The target is a DUF3297 family protein from Aquincola.

Target sequence: MTDADNRPPLPDHLSIDPRSPHHVAAVFEHDIGIRFNGKEMTNVEEYCVSAGWVKVPAGKTLDRKGRPLLLQLKGKVEPFYR

Starting minibinder: GDEEEDVEDVYEYMKERIERASDEELEELYEQLKDILSVLAEAFGLDPEDVEENLEAFEDNEQYVLFVKLYRIAKKRIKEIRN

The predicted pose of the binder on its target:
């Protein structure tokens, strides 16, 4: 099952939110990591490689609608499969 | 425009929360802002005490700048309450 890499290419823009147009269910069947400026980040909820950003929760802070507030951080983004 | 996540909308929302907070709510907001600065520190490979001092290096990261400014506002109010 794991002798050949049959995993779909990781998209340029990906979100964990199933309601997002950038959600690609097939890639989430696999273990995904994200490196940001060369260091792996484990709390990334959305990324875009070409635009150079990640979105991560702002700690436990909530927005005015009671949802987790997300930080958009600019830098070099490298998604990968483990 | 953007309906939910405009940087200036987030800044004004959080600034008003900080300025209108009760003493107890302000303590909670201050802890939340300290957590956010820790996220920034980890993301950019900084010691937490350096996050506030590195604003100029990260001017192109709008939310880095936004939350450091909010942290400074909350910290000033916290010092006034505790003294």
């Amino acid at each position: 099952m794991t002798d050949a890499d049959n995993r779909p290419p990781l998209p340029d823009h990906l979100s964990i939110d199933p309601r997002s147009p950038h959600h690609v269910a097939a890639v989430f069947e696999h273990d995904i990591g994200i490196r940001f400026n060369g260091k792996e980040m484990t709390n990334v909820e959305e990324y875009c490689v070409s635009a150079g950003w990640v979105k991560v929760p702002a700690g436990k802070t909530l927005d005015r609608k009671g949802r987790p507030l997300l930080l958009q951080l600019k830098g070099k983004v490298e998604p990968f499969y483990r | 425009g953007d309906e939910e996540e405009d940087v200036e909308d987030v800044y004004e929302y959080m600034k008003e929360r900080i300025e209108r907070a009760s003493d107890e709510e302000l303590e909670e907001l201050y802890e939340q802002l300290k957590d956010i600065l820790s996220v920034l520190a980890e993301a950019f490979g900084l010691d937490p005490e350096d996050v506030e001092e590195n604003l100029e290096a990260f001017e192109d990261n709008e939310q880095y700048v936004l939350f450091v400014k909010l942290y400074r506002i909350a910290k000033k109010r916290i010092k006034e309450i505790r003294n």

All structures here, and all judgments of whether a mutation raises, lowers or preserves binding, are computed rather than measured.

## Variant 1

Is predicted binding increased, decreased or unchanged by M14S with F44Q?

Result: Greatly decreased, so the starting design remains the reference. Binder Phe44, in helix 2, rests against target Phe36 and Leu73, while Met14, in helix 1, grazes target Thr61. Neither replacement holds a contact. The binder shifts, gaining a backbone hydrogen bond to target Asn37 but losing contacts with Lys39, Met41 and Asp63. Lost hydrophobic packing is a likely cause, though the two mutations are not separated.

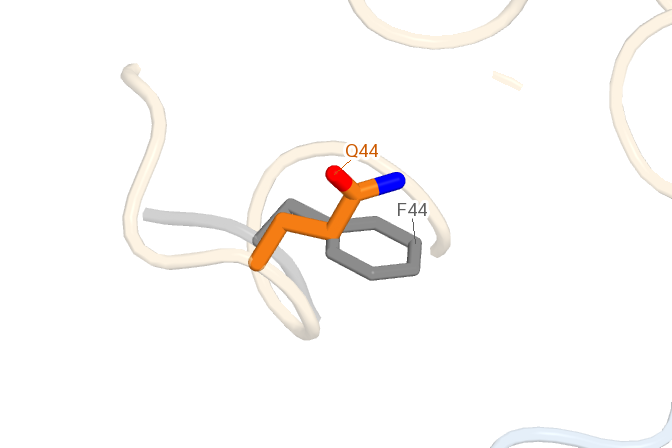
F44Q, with the old binder laid onto the new pose: old side chains are gray, new ones orange and target residues blue, though none is near enough to draw here. Here and below, any dashes link polar atoms that lie close in one sampled model; some don't hold up in repeat predictions, and the text doesn't count them.

## Variant 2

What do E42M and N61I together do to binding?

Result: They are predicted to weaken it severely, and both are dropped. Binder Asn61, in a loop, lies against target Lys74 and hydrogen-bonds to its backbone; isoleucine has no polar group and makes no lasting contact. In helix 2, Met42 only brushes target Lys39, where Glu42 makes a backbone hydrogen bond. Packing around target Leu71 also rearranges, so no single loss can be blamed.

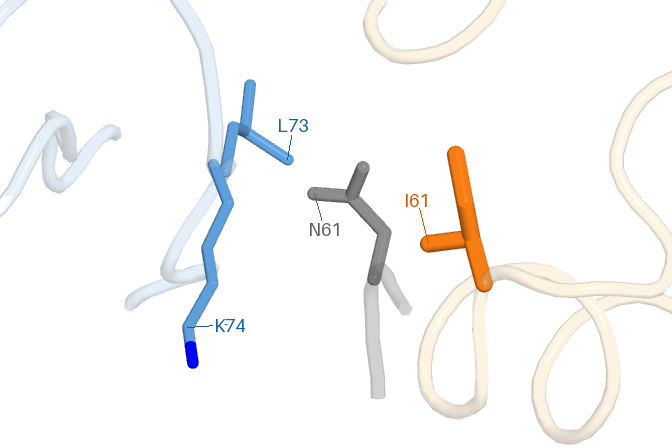
N61I, with target Leu73 and Lys74.

## Variant 3

I'm deciding whether to order the I36L variant. Should it bind better or worse than the reference?

Result: Far worse, by prediction, so Ile36 stays. This helix 2 residue contacts target Ala58, Thr61 and Leu71, whereas leucine misses Thr61. The binder moves, separating its Val39 from target Leu71 and its Phe44 from target Leu73. Since the two side chains are equal in size and both hydrophobic, shape probably matters here.

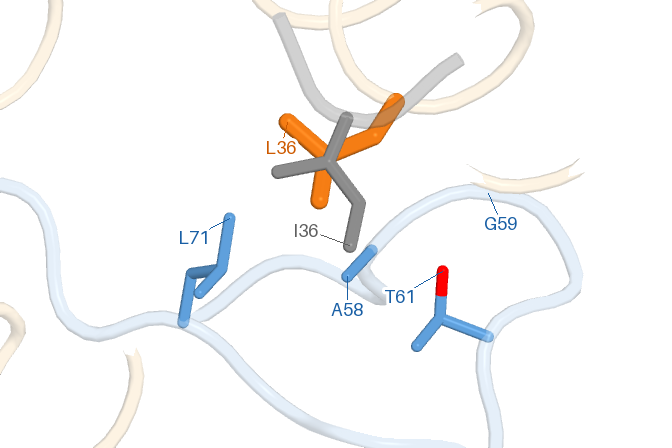
I36L, with target Ala58, Gly59, Thr61 and Leu71.

## Variant 4

Would you expect G1S with V39I to help the binder engage the target?

Result: Yes, the pair is predicted to help, and this variant becomes the reference. In helix 2, Val39 touches target Leu71, while the larger Ile39 reaches target Ala58. Binder position 1 has no stable contact either way, and contacts with target Lys39 and Met41 disappear. A better hydrophobic fit at position 39 is plausible, but neither mutation is tested alone.

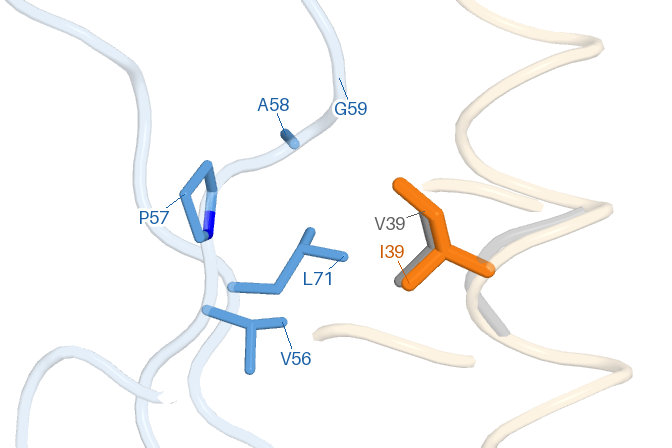
V39I, with target Val56, Pro57, Ala58, Gly59 and Leu71.

## Variant 5

Does the E5D variant bind the target more tightly than the reference?

Result: No, computed binding is essentially unchanged, and the reference stands. Binder Glu5, in helix 1, forms a salt bridge with target Arg64. The shorter aspartate keeps the charge but loses the bridge, which therefore seems to contribute little.

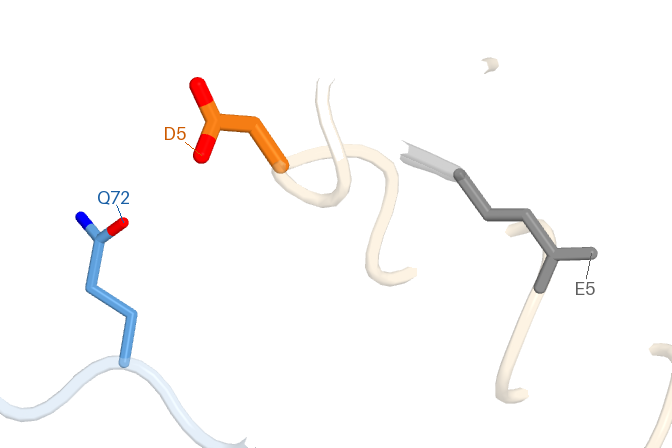
E5D, with target Gln72 and the old binder laid onto the new pose.

## Variant 6

How would you classify predicted binding after M14E: increased, decreased or unchanged?

Result: Sharply decreased, so Met14 is retained. In the reference, this helix 1 residue sits against target Thr61. With glutamate, the binder cannot be placed reliably, leaving no new contacts to interpret. A charge may be poorly tolerated where methionine supplies nonpolar packing.

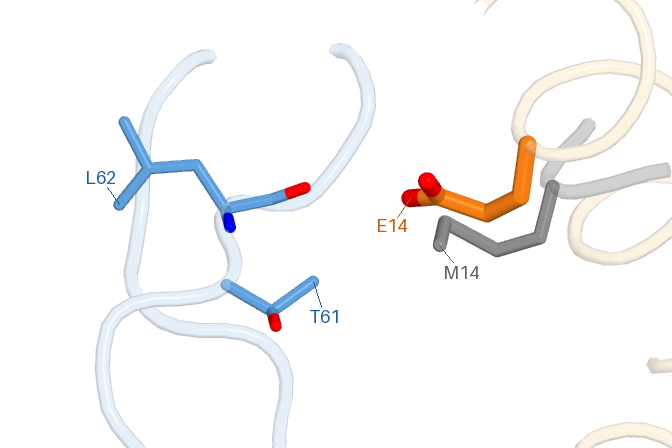
M14E, with target Thr61 and Leu62.

## Variant 7

What does combining Y13R and I36V do to binding?

Result: It weakens predicted binding, and neither mutation is kept. In helix 1, Arg13 preserves tyrosine's contacts with target Asp63 and Arg64 and adds a hydrogen bond to the backbone of target Leu62. Binder Val36 still meets target Ala58 and Leu71. Despite some gains elsewhere, binder Ile39 leaves target Ala58, and binder Asn61 leaves target Lys74. These indirect losses may explain the decline, and either mutation could cause them.

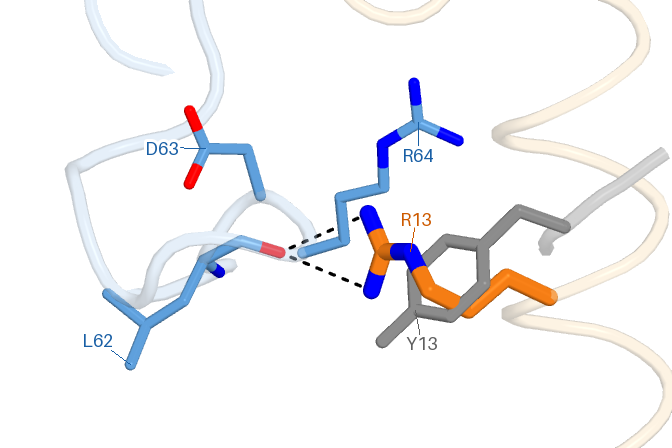
Y13R, with target Leu62, Asp63 and Arg64.

## Variant 8

If I order the variant carrying Y13K and F44R, should I expect better or worse binding than the reference?

Result: Much worse; modelled binding drops steeply and the reference stays. Binder Arg44 gives up target Phe36 and Leu73, a hydrophobic pair ill suited to a charge. Binder Lys13 still touches target Arg64 but brings two positive charges together. The binder also repositions, losing contacts with target Thr61 and Lys74. Both mutations may contribute.

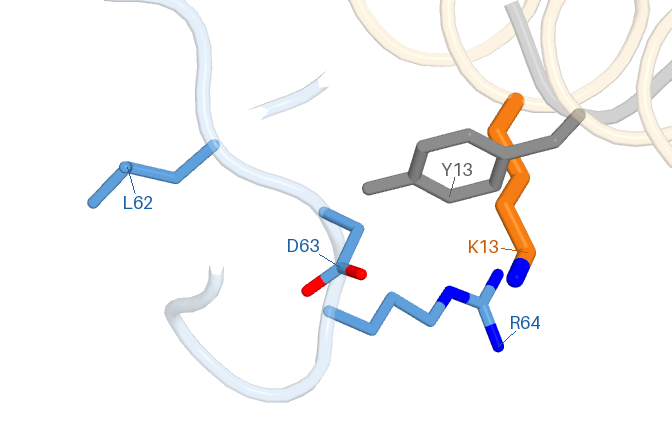
Y13K, with target Leu62, Asp63 and Arg64.

## Variant 9

Would you expect D2N to help this binder engage the target?

Result: No, predicted engagement seems unaffected, and the mutation is not adopted. Asp2, in the binder's opening loop, only skims target Lys65, and neutral asparagine has no persistent partner. There is apparently little to lose here.

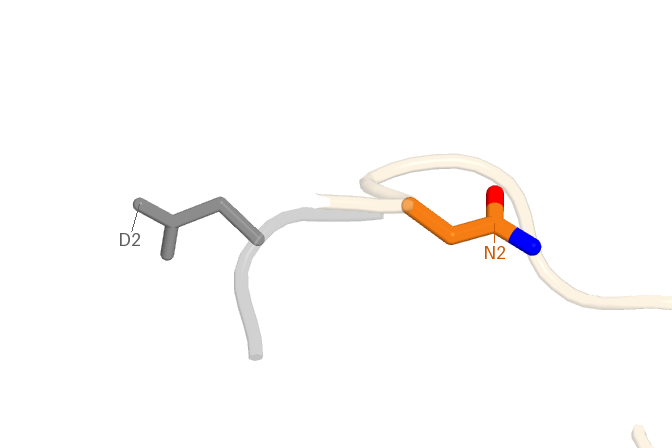
D2N, with the old binder laid onto the new pose and no target residue near enough to draw.

## Variant 10

Does the Y13F variant hold the target more tightly than the reference?

Result: No, predicted binding is about equal, so Tyr13 stays. Phenylalanine lies against target Asp63 and Arg64 as tyrosine does, and binder Asp9 gains a backbone hydrogen bond to that arginine. With the ring preserved, the hydroxyl appears dispensable.

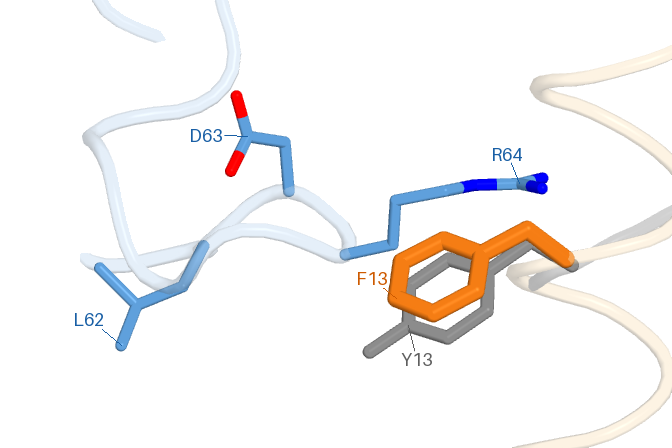
Y13F, with target Leu62, Asp63 and Arg64.

## Variant 11

Does Q32N leave predicted binding increased, decreased or unchanged?

Result: Essentially unchanged, and the reference is kept. Binder Gln32, in helix 2, lightly touches target Thr61, and the shorter amide makes similarly faint contact with target Lys60 and Thr61. Binder Ile39 loses its packing against target Ala58 without evident cost.

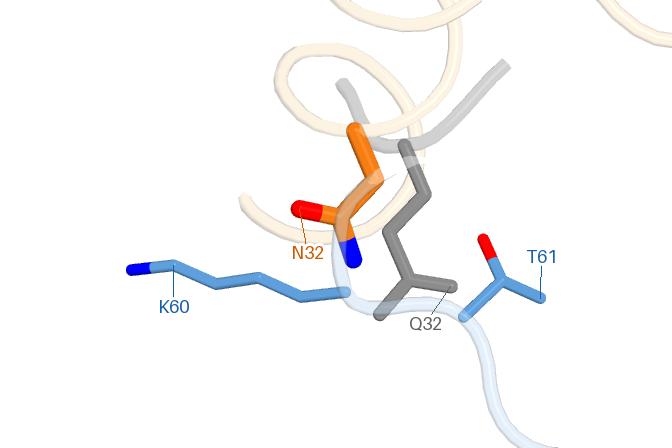
Q32N, with target Lys60 and Thr61.

## Variant 12

What does E5Q do to binding?

Result: Nothing notable; computed binding holds steady and Glu5 remains. Neutral glutamine trades the salt bridge with target Arg64 for packing against target Leu69 and a hydrogen bond to the backbone of target Leu70. Binder Asp9 now pairs with Arg64, and binder Glu42 regains its backbone hydrogen bond to target Lys39. These exchanges may cancel, or simply matter little.

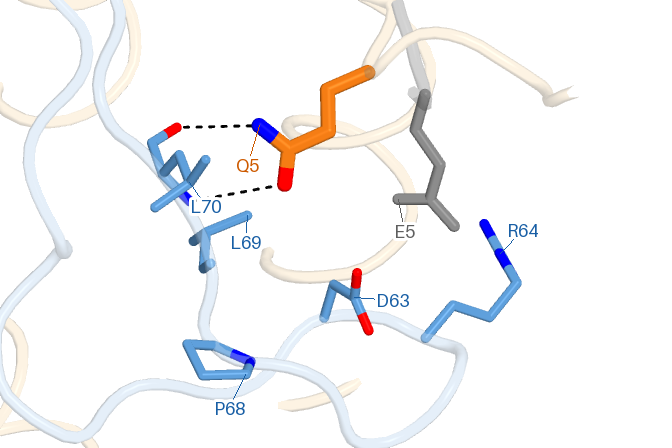
E5Q, with target Asp63, Arg64, Pro68, Leu69 and Leu70.

## Variant 13

I'm considering ordering E4Q. Does it bind better or worse than the reference?

Result: Neither; it is predicted to be about the same and is not carried forward. Binder Glu4, in helix 1, makes a salt bridge with target Lys55, while glutamine finds no regular contact. This charge pair also looks expendable.

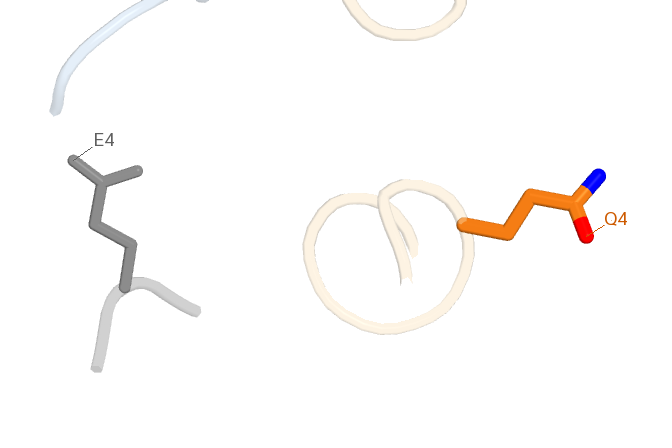
E4Q, with the old binder laid onto the new pose and no target residue close enough to show.

## Variant 14

Would you expect N61H with E62K to improve engagement?

Result: No, modelled engagement is about level, and the reference holds. Binder His61 keeps the hydrogen bond to the backbone of target Lys74, while its packing moves to target Leu73. Binder position 62, in helix 4, has no settled contact with either charge, and binder Ile36 picks up target Thr61. The preserved hydrogen bond may explain the tolerance.

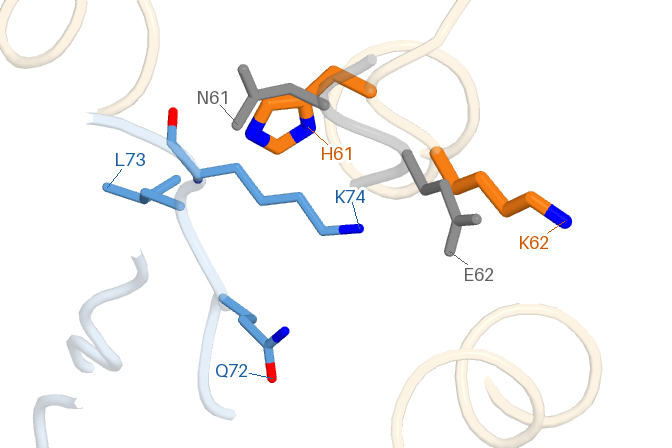
N61H and E62K, with target Gln72, Leu73 and Lys74.

## Variant 15

Compared with the reference, does the N61Q variant bind more tightly?

Result: Yes, it is predicted to bind more tightly and becomes the reference. Like asparagine, binder Gln61 rests against target Lys74 and hydrogen-bonds to its backbone. The contacts do not explain the gain, though the extra methylene might let the amide sit more comfortably.

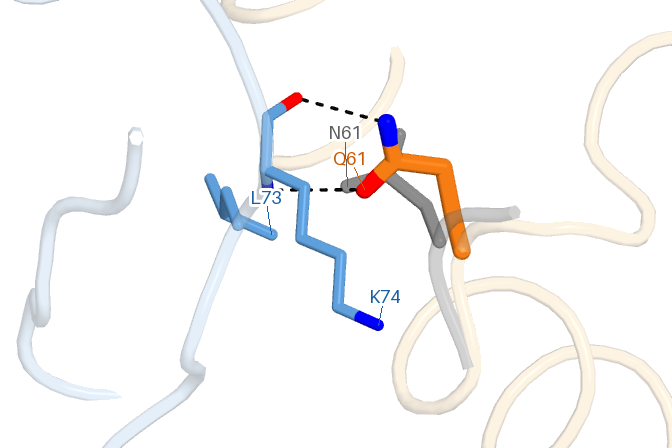
N61Q, with target Leu73 and Lys74.

## Variant 16

Is predicted binding increased, decreased or unchanged by Y13Q?

Result: Decreased, so Tyr13 is retained. Binder Gln13 still contacts target Arg64 but no longer Asp63. Given that phenylalanine is tolerated, a broad aromatic ring probably fits this target loop better than a flexible polar chain.

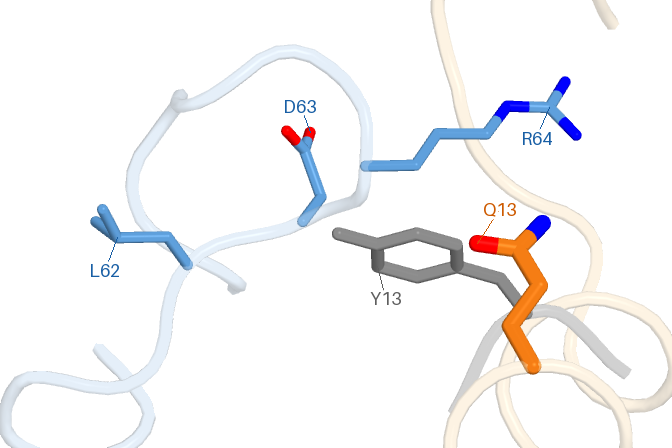
Y13Q, with target Leu62, Asp63 and Arg64.

## What the target wants

The best design overall carries G1S, V39I and N61Q. It is predicted to bind better than the start, and its interface is modelled with confidence.

Final sequence: SDEEEDVEDVYEYMKERIERASDEELEELYEQLKDILSILAEAFGLDPEDVEENLEAFEDQEQYVLFVKLYRIAKKRIKEIRN

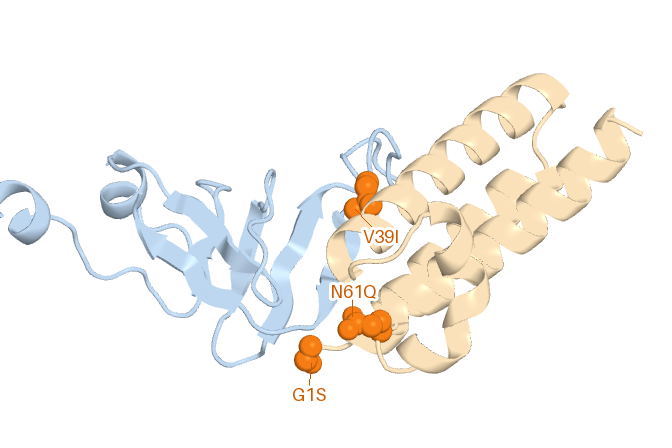
The whole final complex, with the target pale blue, the binder pale orange and side chains that differ from the start as orange spheres.

The predictions favor a hydrophobic face on binder helix 2: isoleucines at 36 and 39 against target Ala58 and Leu71, and Phe44 against target Phe36 and Leu73. On helix 1, they favor an aromatic ring at 13 against target Asp63 and Arg64, and methionine at 14 against target Thr61. At binder position 61, they favor a hydrogen-bond donor for the backbone of target Lys74, with glutamine the best tried. Binder Val10, Gln63 and Phe67 complete the interface along target Leu69, Leu71 and Gln72, but no alternatives to them are tested.

The predictions argue against leucine at binder position 36, glutamate at 14 and glutamine at 13. Polar or charged residues at 44, positive charges at 13 and isoleucine at 61 also look unfavorable, though that evidence comes only from paired mutations. Conservative changes at 2, 4, 5 and 32 make little predicted difference, even when they remove a salt bridge.